User: A lone tyrosine stands out among the aliphatic and acidic side chains of this site, on a MalT-like TPR region domain-containing protein from Pseudoalteromonas sp. NBT06-2.

The target is: MTGKLKLAAKLAKQKATIYASEENYLLASRLAVQSGDIASAAKLMEQVIKFKENKENLLKLHEYSRWQGNLVSALQVSLKLLKYQPNEKQLRAGLEEASSIADLAAMSDFYFVLVQKQWLKNDEYESWLTITDKAYGAEYVVTQLEKILKDLILIAF

The starting minibinder, 67 residues long, is: AIETIEIILEYMAKYYDPYSRRADRRERDDDDDDDDDRRERRRERRRIDRRMAKIVVEALEALEEAQ

This is the structural model for those sequences.
């Protein structure tokens, strides 16, 4: 059983290398998962995303990156997901990833979206502001505050 | 949204206390008189403080109209 799955995954990867397409790389990635080779599945999903970057494909790559324990890759995907209307769970995963590798700029970016969506907890506002100041400086804090307050005022009224 | 605006204004008070910032300036005056880079940073900080004050006024005015 395992030998057949590994062979199918190898052949699908070879086909995708020769006949590059979203469909062929996606099939190769699924077979790599089924054969237990998550590292190959993640690399193949990176190729899928070169053909079509969308929320569904990014979420697959994120899942595989987390299964590998590759928090750097997972964070890079979480940052790309910011463009695709992530939910609170996805934002919190990105924040956790950024915090684990001390990427202050990424933490600030995830905090900013949490504030925009009004999902930031009351005890997190000080962290948002201090981390943004450390990562980007005081002028950037003011710029973010200007944007957030204008947007929230428009929503309220 | 109003509740979020109020929370943000509460935390902005920590970064926009002009009396606290004036005390900081008095402590630094002796060190900074001859450094052009330090003078430019002080001018930039004053511009930042004025921008923050404007945002606070605009947000407070919006909240008062909601009353």
């Amino acid at each position: 059983m395992t030998g057949k799955l590994k062979l199918a995954a190898k052949l699908a990867k070879q086909k995708a290398t020769i006949y590059a397409s979203e469909e062929n790389y996606l099939l190769a990635s699924r077979l790599a998962v089924q054969s237990g080779d998550i590292a190959s599945a993640a690399k193949l999903m990176e190729q899928v995303i070169k053909f079509k970057e969308n929320k569904e494909n990014l979420l697959k790559l994120h899942e595989y990156s987390r299964w590998q324990g590759n928090l750097v890759s997972a964070l890079q995907v979480s940052l790309k997901l910011l463009k695709y209307q992530p939910n609170e769970k996805q934002l919190r995963a990105g924040l956790e990833e950024a915090s684990s590798i001390a990427d202050l700029a990424a933490m600030s970016d995830f905090y900013f979206v949490l504030v925009q969506k009004q999902w930031l907890k009351n005890d997190e506002y000080e962290s948002w502001l201090t981390i943004t100041d450390k990562a980007y400086g005081a002028e950037y804090v003011v710029t973010q505050l200007e944007k957030i307050l204008k947007d929230l005022i428009l929503i309220a009224f | 949204a109003i509740e979020t605006i109020e929370i943000i204004l509460e935390y902005m008070a920590k970064y926009y206390d002009p009396y606290s910032r004036r005390a900081d300036r008095r402590e630094r005056d002796d060190d900074d008189d001859d450094d052009d880079d330090r003078r430019e940073r002080r001018r930039e900080r004053r511009r930042i403080d004025r921008r923050m004050a404007k945002i606070v006024v605009e947000a407070l005015e919006a909240l008062e109209e909601a009353q």

How do they meet?

Expert: Binder helix 1 lies against target Tyr125, Leu149 and Leu152, while helix 2 runs from target Ala138 and Glu139 to Phe157. All structures and binding outcomes here are computed estimates, and none has been measured.

User: Binder Tyr11 rests on target Tyr125 and Glu126 and hydrogen-bonds to the backbone of Asn122. Is Tyr11Phe expected to increase affinity?

Expert: No; no change is expected, so the start remains the working design. Phenylalanine keeps the ring contacts and gives up the hydrogen bond, which suggests that the hydroxyl contributes little.

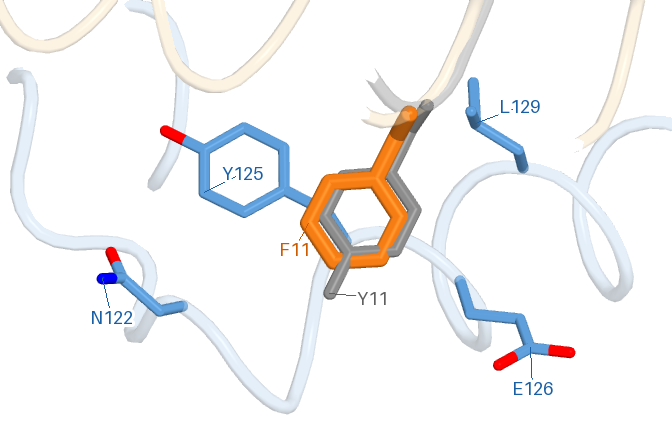
Tyr11Phe, with the old side chain gray, the new one orange, and target Asn122, Tyr125, Glu126 and Leu129 blue. Only one of the repeated predictions is pictured each time, with dashes for its possible hydrogen bonds; the text follows the consensus of the predictions, so the two can differ.

User: Binder Ile8, in helix 1, sits against target Tyr125 and Leu149. Is the Ile8Thr version predicted to be a better binder than the working design?

Expert: No, it's predicted to be poorer and is dropped. Its placement on the target is uncertain, so I can only infer that a smaller, more polar side chain supports this design's hydrophobic interface less well.

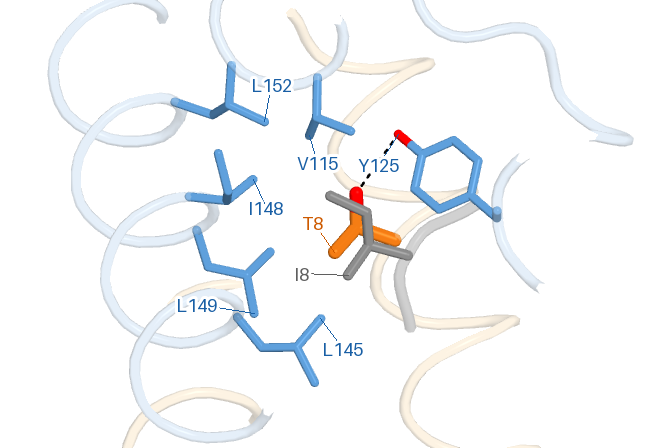
Ile8Thr among target Tyr125, Leu145, Ile148 and Leu149.

User: In helix 2, binder Arg51 forms salt bridges with target Glu139 and Glu146, hydrogen-bonds to Thr143 and touches Val142. Would the Arg51Asn variant be expected to bind less well?

Expert: Yes, weaker binding is predicted, so arginine stays. No reliable bound arrangement emerges, but a short, neutral asparagine probably cannot replace a long, positive side chain between glutamates.

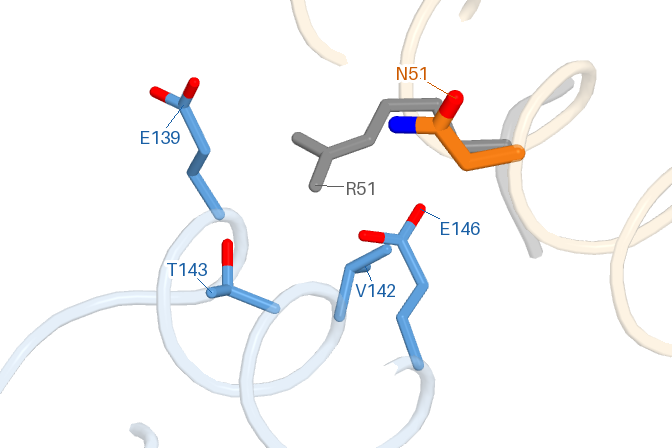
Arg51Asn laid onto the earlier design's pose, near target Glu139, Val142, Thr143 and Glu146.

User: Binder Ile48, a turn earlier, touches target Ala138. Tell me whether Ile48Met affects binding.

Expert: It seems to: predicted binding weakens, and the edit is discarded. Methionine meets target Glu139 and Val142 instead. Contacts shift elsewhere too, with binder Tyr11 losing its hydrogen bond and binder Met12 leaving target Leu145, so the longer side chain may alter how the binder sits.

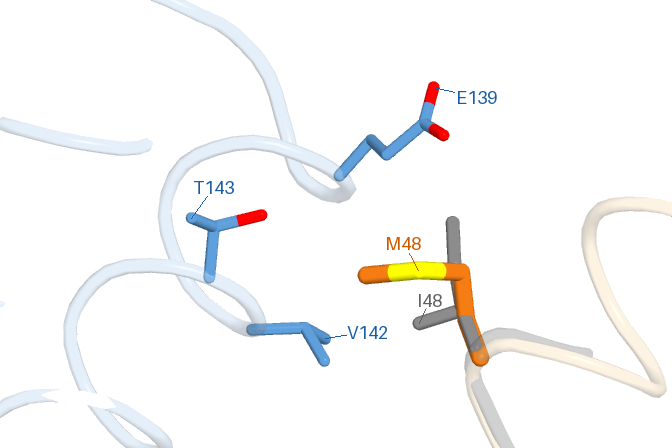
Ile48Met, with the old binder laid onto the new pose, near target Glu139, Val142 and Thr143.

User: Binder Ala1, just ahead of helix 1, touches target Ile155 and Ala156, and its backbone hydrogen-bonds to Gln118. Claim: Ala1Ser is predicted to make a better binder. Agree or disagree?

Expert: Disagree; it's predicted to bind worse, so alanine remains. The variant cannot be placed with confidence, leaving no contacts to explain the decline.

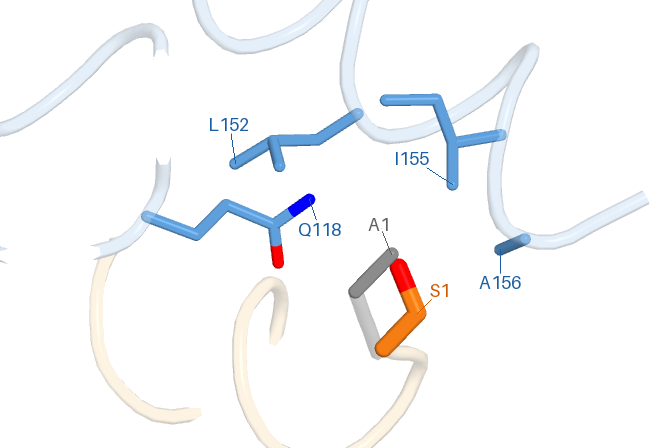
Ala1Ser beside target Gln118, Leu152, Ile155 and Ala156.

User: Binder Met12, in helix 1, lies on target Leu145 and Leu149. Is Met12Ala expected to increase affinity?

Expert: Yes, an increase is expected, and this becomes the working design. Alanine makes no consistent target contact here, and binder Ala1 loses target Ile155, so the contacts don't explain the gain. Possibly removing a bulky, flexible side chain lets the helices settle more comfortably.

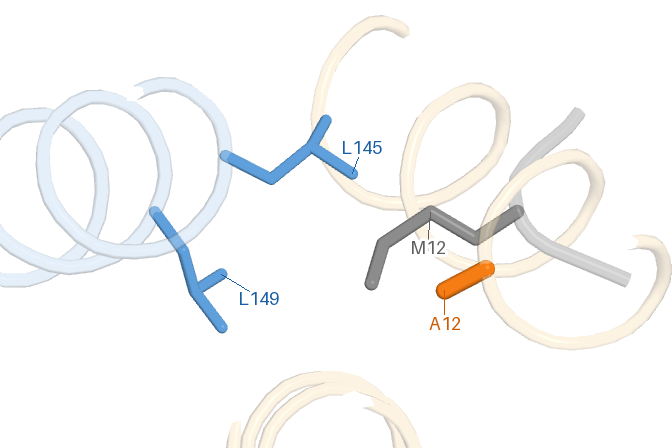
Met12Ala opposite target Leu145 and Leu149.

User: Binder Arg51 still pairs with target Glu139 and Glu146. Is the Arg51Lys version modelled as a better binder than the new working design?

Expert: No, they're predicted to be on par, and arginine is retained. Lysine keeps target Glu139 and Val142 but loses Glu146 and Thr143, while binder Arg47 gains a salt bridge to target Glu139. Preserving positive charge at this acidic patch may be enough.

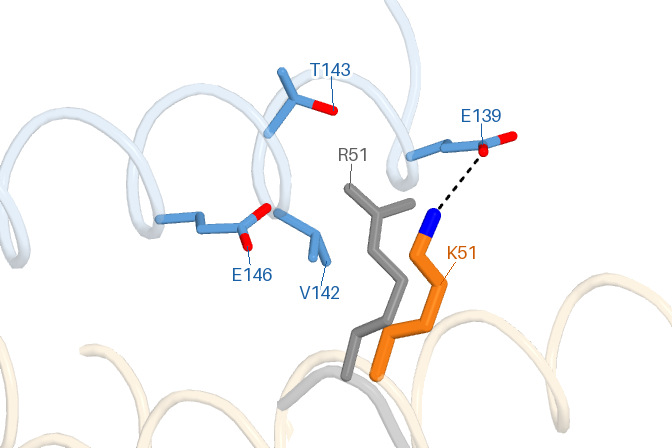
Arg51Lys facing target Glu139, Val142, Thr143 and Glu146.

User: Binder Ala62, late in helix 2, touches target Ile153. Would the Ala62Leu variant be expected to bind less well?

Expert: Yes, weaker binding is expected, so it is set aside. Leucine finds no partner beyond target Ile153, while binder Ala1 loses its hydrogen bond and binder Ile5 leaves target Leu149. The added bulk may nudge the neighboring helix out of place.

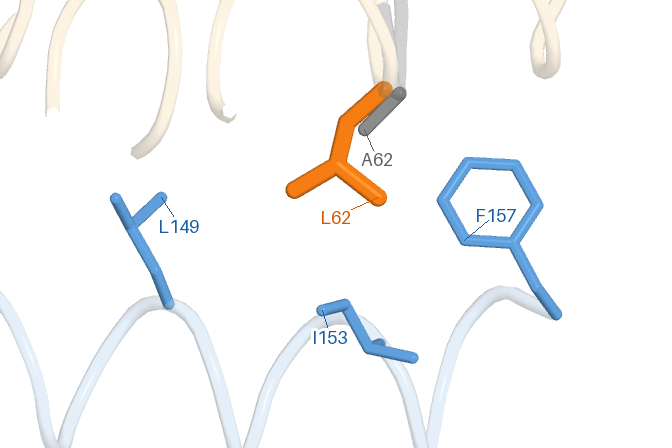
Ala62Leu near target Leu149, Ile153 and Phe157.

User: Back at binder Arg51, with its salt bridges and its hydrogen bond to target Thr143, tell me whether Arg51Pro affects binding.

Expert: It seems to: modelled binding weakens, and the working design stands. Proline only grazes target Val142. Losing the charge pairing is a likely cause, and proline, lacking a backbone amide hydrogen, may also disturb helix 2.

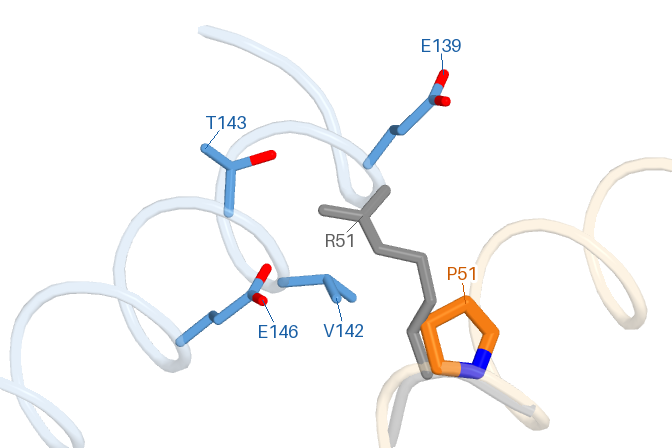
Arg51Pro with target Glu139, Val142, Thr143 and Glu146.

User: Binder Ile8 now nestles against target Leu145 and Ile148. Claim: Ile8Lys improves on the working design. Agree or disagree?

Expert: Disagree; it's predicted to bind far worse and is rejected. There is no dependable pose to inspect, but burying a charge among hydrophobic side chains would probably be costly.

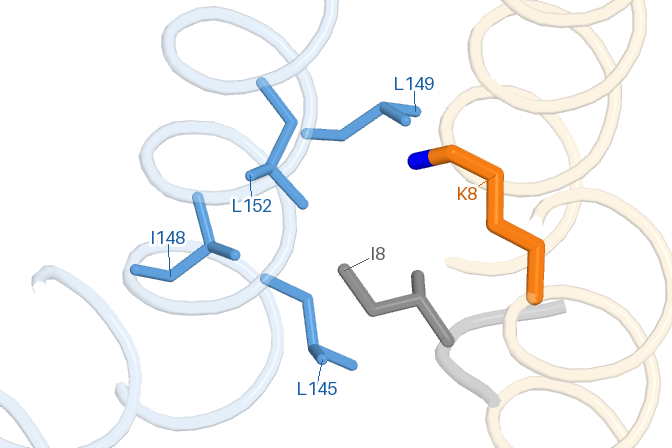
Ile8Lys laid onto the earlier design's pose, among target Leu145, Ile148, Leu149 and Leu152.

User: Binder Tyr15, in helix 1, now just brushes target Leu129. Is Tyr15Trp expected to increase affinity?

Expert: Yes, an increase is expected, and the working design becomes Met12Ala/Tyr15Trp. Tryptophan lies against target Asp133 and Ala138. Its larger ring system seems to cover surface that tyrosine cannot reach.

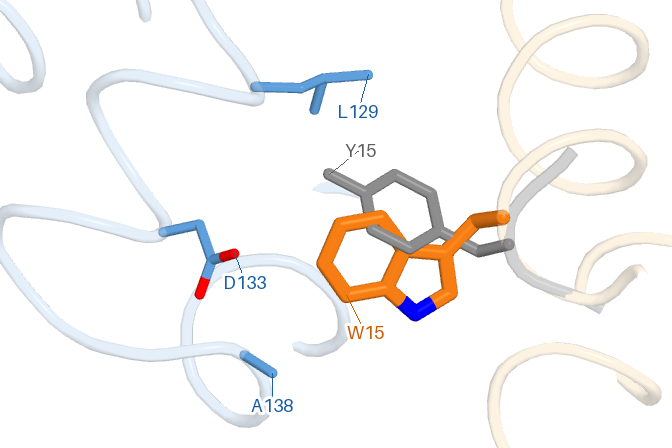
Tyr15Trp beside target Leu129, Asp133 and Ala138.

User: Binder Ile5, early in helix 1, contacts target Leu149 and Leu152. Is the Ile5Leu version predicted to be a better binder?

Expert: No, it's computed to be poorer, so isoleucine stays. Leucine keeps target Leu152, but both it and binder Ala59 lose target Leu149. The two side chains are the same size, so the branching pattern probably matters to the fit.

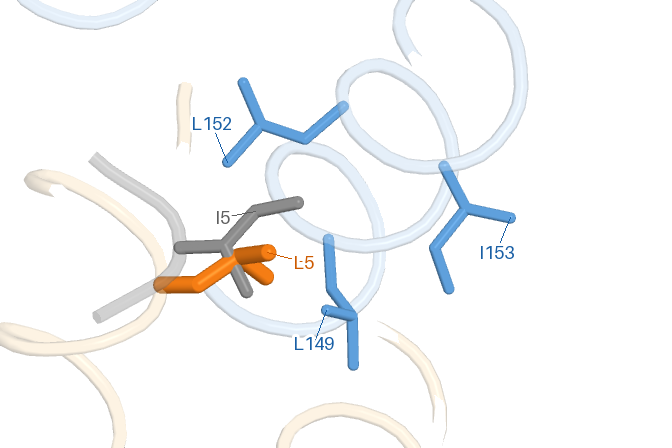
Ile5Leu against target Leu149, Leu152 and Ile153.

User: Binder Ala1 has its backbone hydrogen bond to target Gln118 and touches Ile155 and Ala156. Would the Ala1Gln variant be expected to bind less well?

Expert: No, comparable binding is predicted, and the working design is unchanged. Glutamine makes only glancing contact with target Gln118 and Leu152, while binder Tyr11 gains target Val141. Alanine's contacts appear dispensable, which leaves the serine result unexplained.

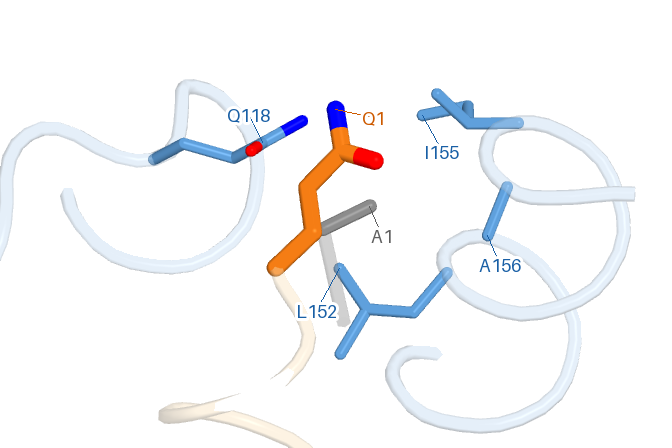
Ala1Gln near target Gln118, Leu152, Ile155 and Ala156.

User: Binder Arg51 continues to engage target Glu139, Val142, Thr143 and Glu146. Tell me whether Arg51Ala affects binding.

Expert: It seems to: predicted binding weakens, so arginine is kept. Alanine retains only target Val142, and a new salt bridge from binder Arg47 to target Glu139 apparently doesn't compensate. Together with asparagine, proline and lysine, this points to a need for positive charge at position 51 itself.

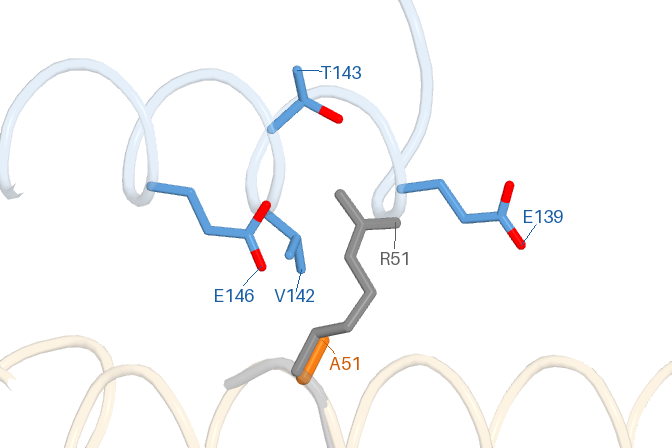
Arg51Ala opposite target Glu139, Val142, Thr143 and Glu146.

User: Binder Trp15 covers target Asp133 and Ala138. Claim: Trp15Phe is predicted to make a better binder. Agree or disagree?

Expert: Disagree; it's expected to bind worse, and tryptophan remains. Phenylalanine touches target Leu129 instead, and binder Ile8 loses target Leu145. As with tyrosine, a single ring seems too small to span this patch.

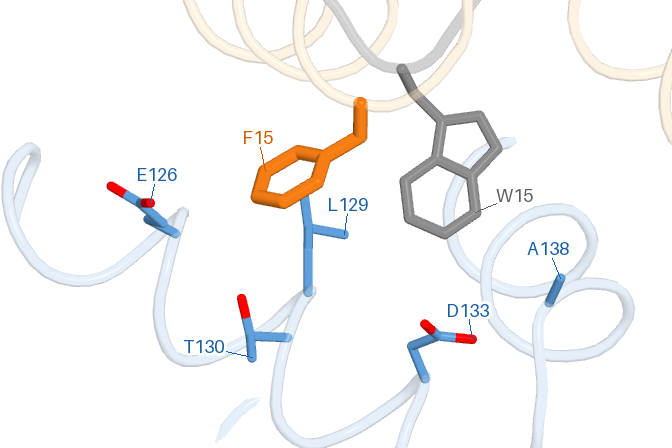
Trp15Phe with target Glu126, Leu129, Asp133 and Ala138.

User: Binder Ile55, in helix 2, rests on target Leu145 and Glu146. Is Ile55Leu expected to increase affinity?

Expert: Yes, a large increase is expected, and the edit joins the working design. Leucine keeps target Glu146 and trades Leu145 for Leu149. Helix 1 exchanges contacts too: binder Thr4 leaves target Tyr125 and hydrogen-bonds to Gln118, while binder Ile8 moves from target Leu145 to Tyr125 and Leu149. Branching farther from the backbone may seat both helices better, and leucine also favors helix formation.

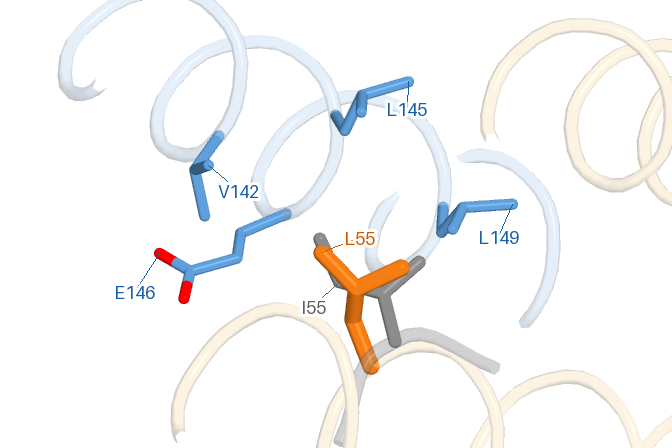
Ile55Leu among target Val142, Leu145, Glu146 and Leu149.

User: Binder Ile5 now touches target Leu149, Leu152 and Ile153. Is the Ile5Glu version modelled as a better binder than this working design?

Expert: No, it's predicted to be poorer and is not kept. Glutamate still meets both leucines and hydrogen-bonds to the backbone of target Ile153, but the binder's first residues lose their hold on target Gln118 and Ala156. The new bond probably doesn't repay the cost of a charge on this greasy surface.

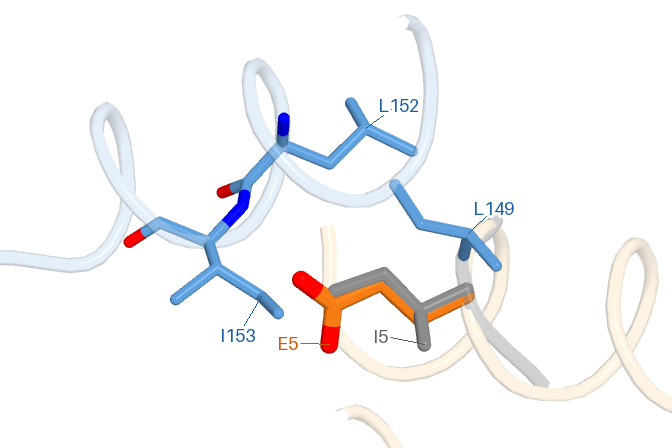
Ile5Glu beside target Leu149, Leu152 and Ile153.

User: Binder Ile8 is back against target Tyr125 and Leu149. Would the Ile8Thr variant be expected to bind less well in this setting?

Expert: No, comparable binding is expected, though isoleucine stays. Threonine keeps target Leu149 and loses Tyr125, while binder Ala1 gains target Ile155 and binder Ile7 gains target Asn122. The same edit is unfavorable in the starting design, so the improved interface may depend less on this side chain.

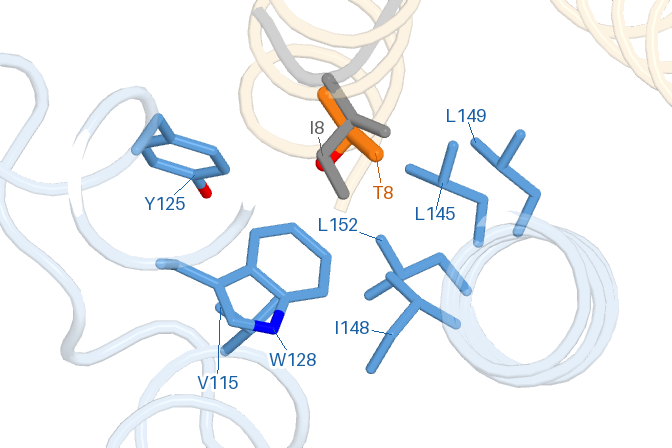
Ile8Thr surrounded by target Tyr125, Trp128, Leu145, Ile148 and Leu149.

User: Which design comes out best overall?

Expert: Met12Ala/Tyr15Trp/Ile55Leu, which is predicted to bind far better than the start and has a confidently modelled interface.

Its sequence is: AIETIEIILEYAAKWYDPYSRRADRRERDDDDDDDDDRRERRRERRRIDRRMAKLVVEALEALEEAQ

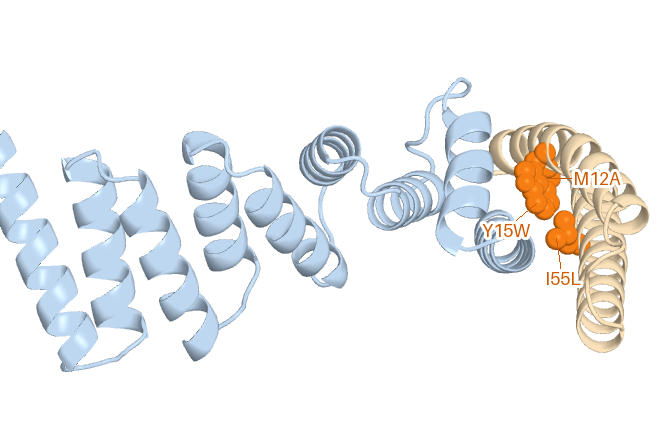
The whole final complex, with the target pale blue, the binder pale orange and the Met12Ala/Tyr15Trp/Ile55Leu side chains as orange spheres.

User: What does this target want from a binder?

Expert: The predictions favor closely fitted hydrophobic side chains around target Leu149: leucine at binder position 55, isoleucine at 5 and isoleucine at 8, where threonine is tolerated only in the improved design. They prefer small alanine at binder positions 12 and 62, and either tyrosine or phenylalanine at 11, against target Tyr125.

At binder position 15 they favor tryptophan, which in the final model spans target Leu129, Ala138, Val141 and Val142 and hydrogen-bonds to Asp133. Binder position 51 does best with arginine or lysine, facing the acidic patch of target Glu139 and Glu146.

On the binder, the predictions argue against burying charge at 5 or 8, removing the charge at 51, shrinking the ring at 15 or adding bulk at 62. They also disfavor serine at 1, leucine at 5 and methionine at 48, so even a conservative edit needs checking against the local shape of the target.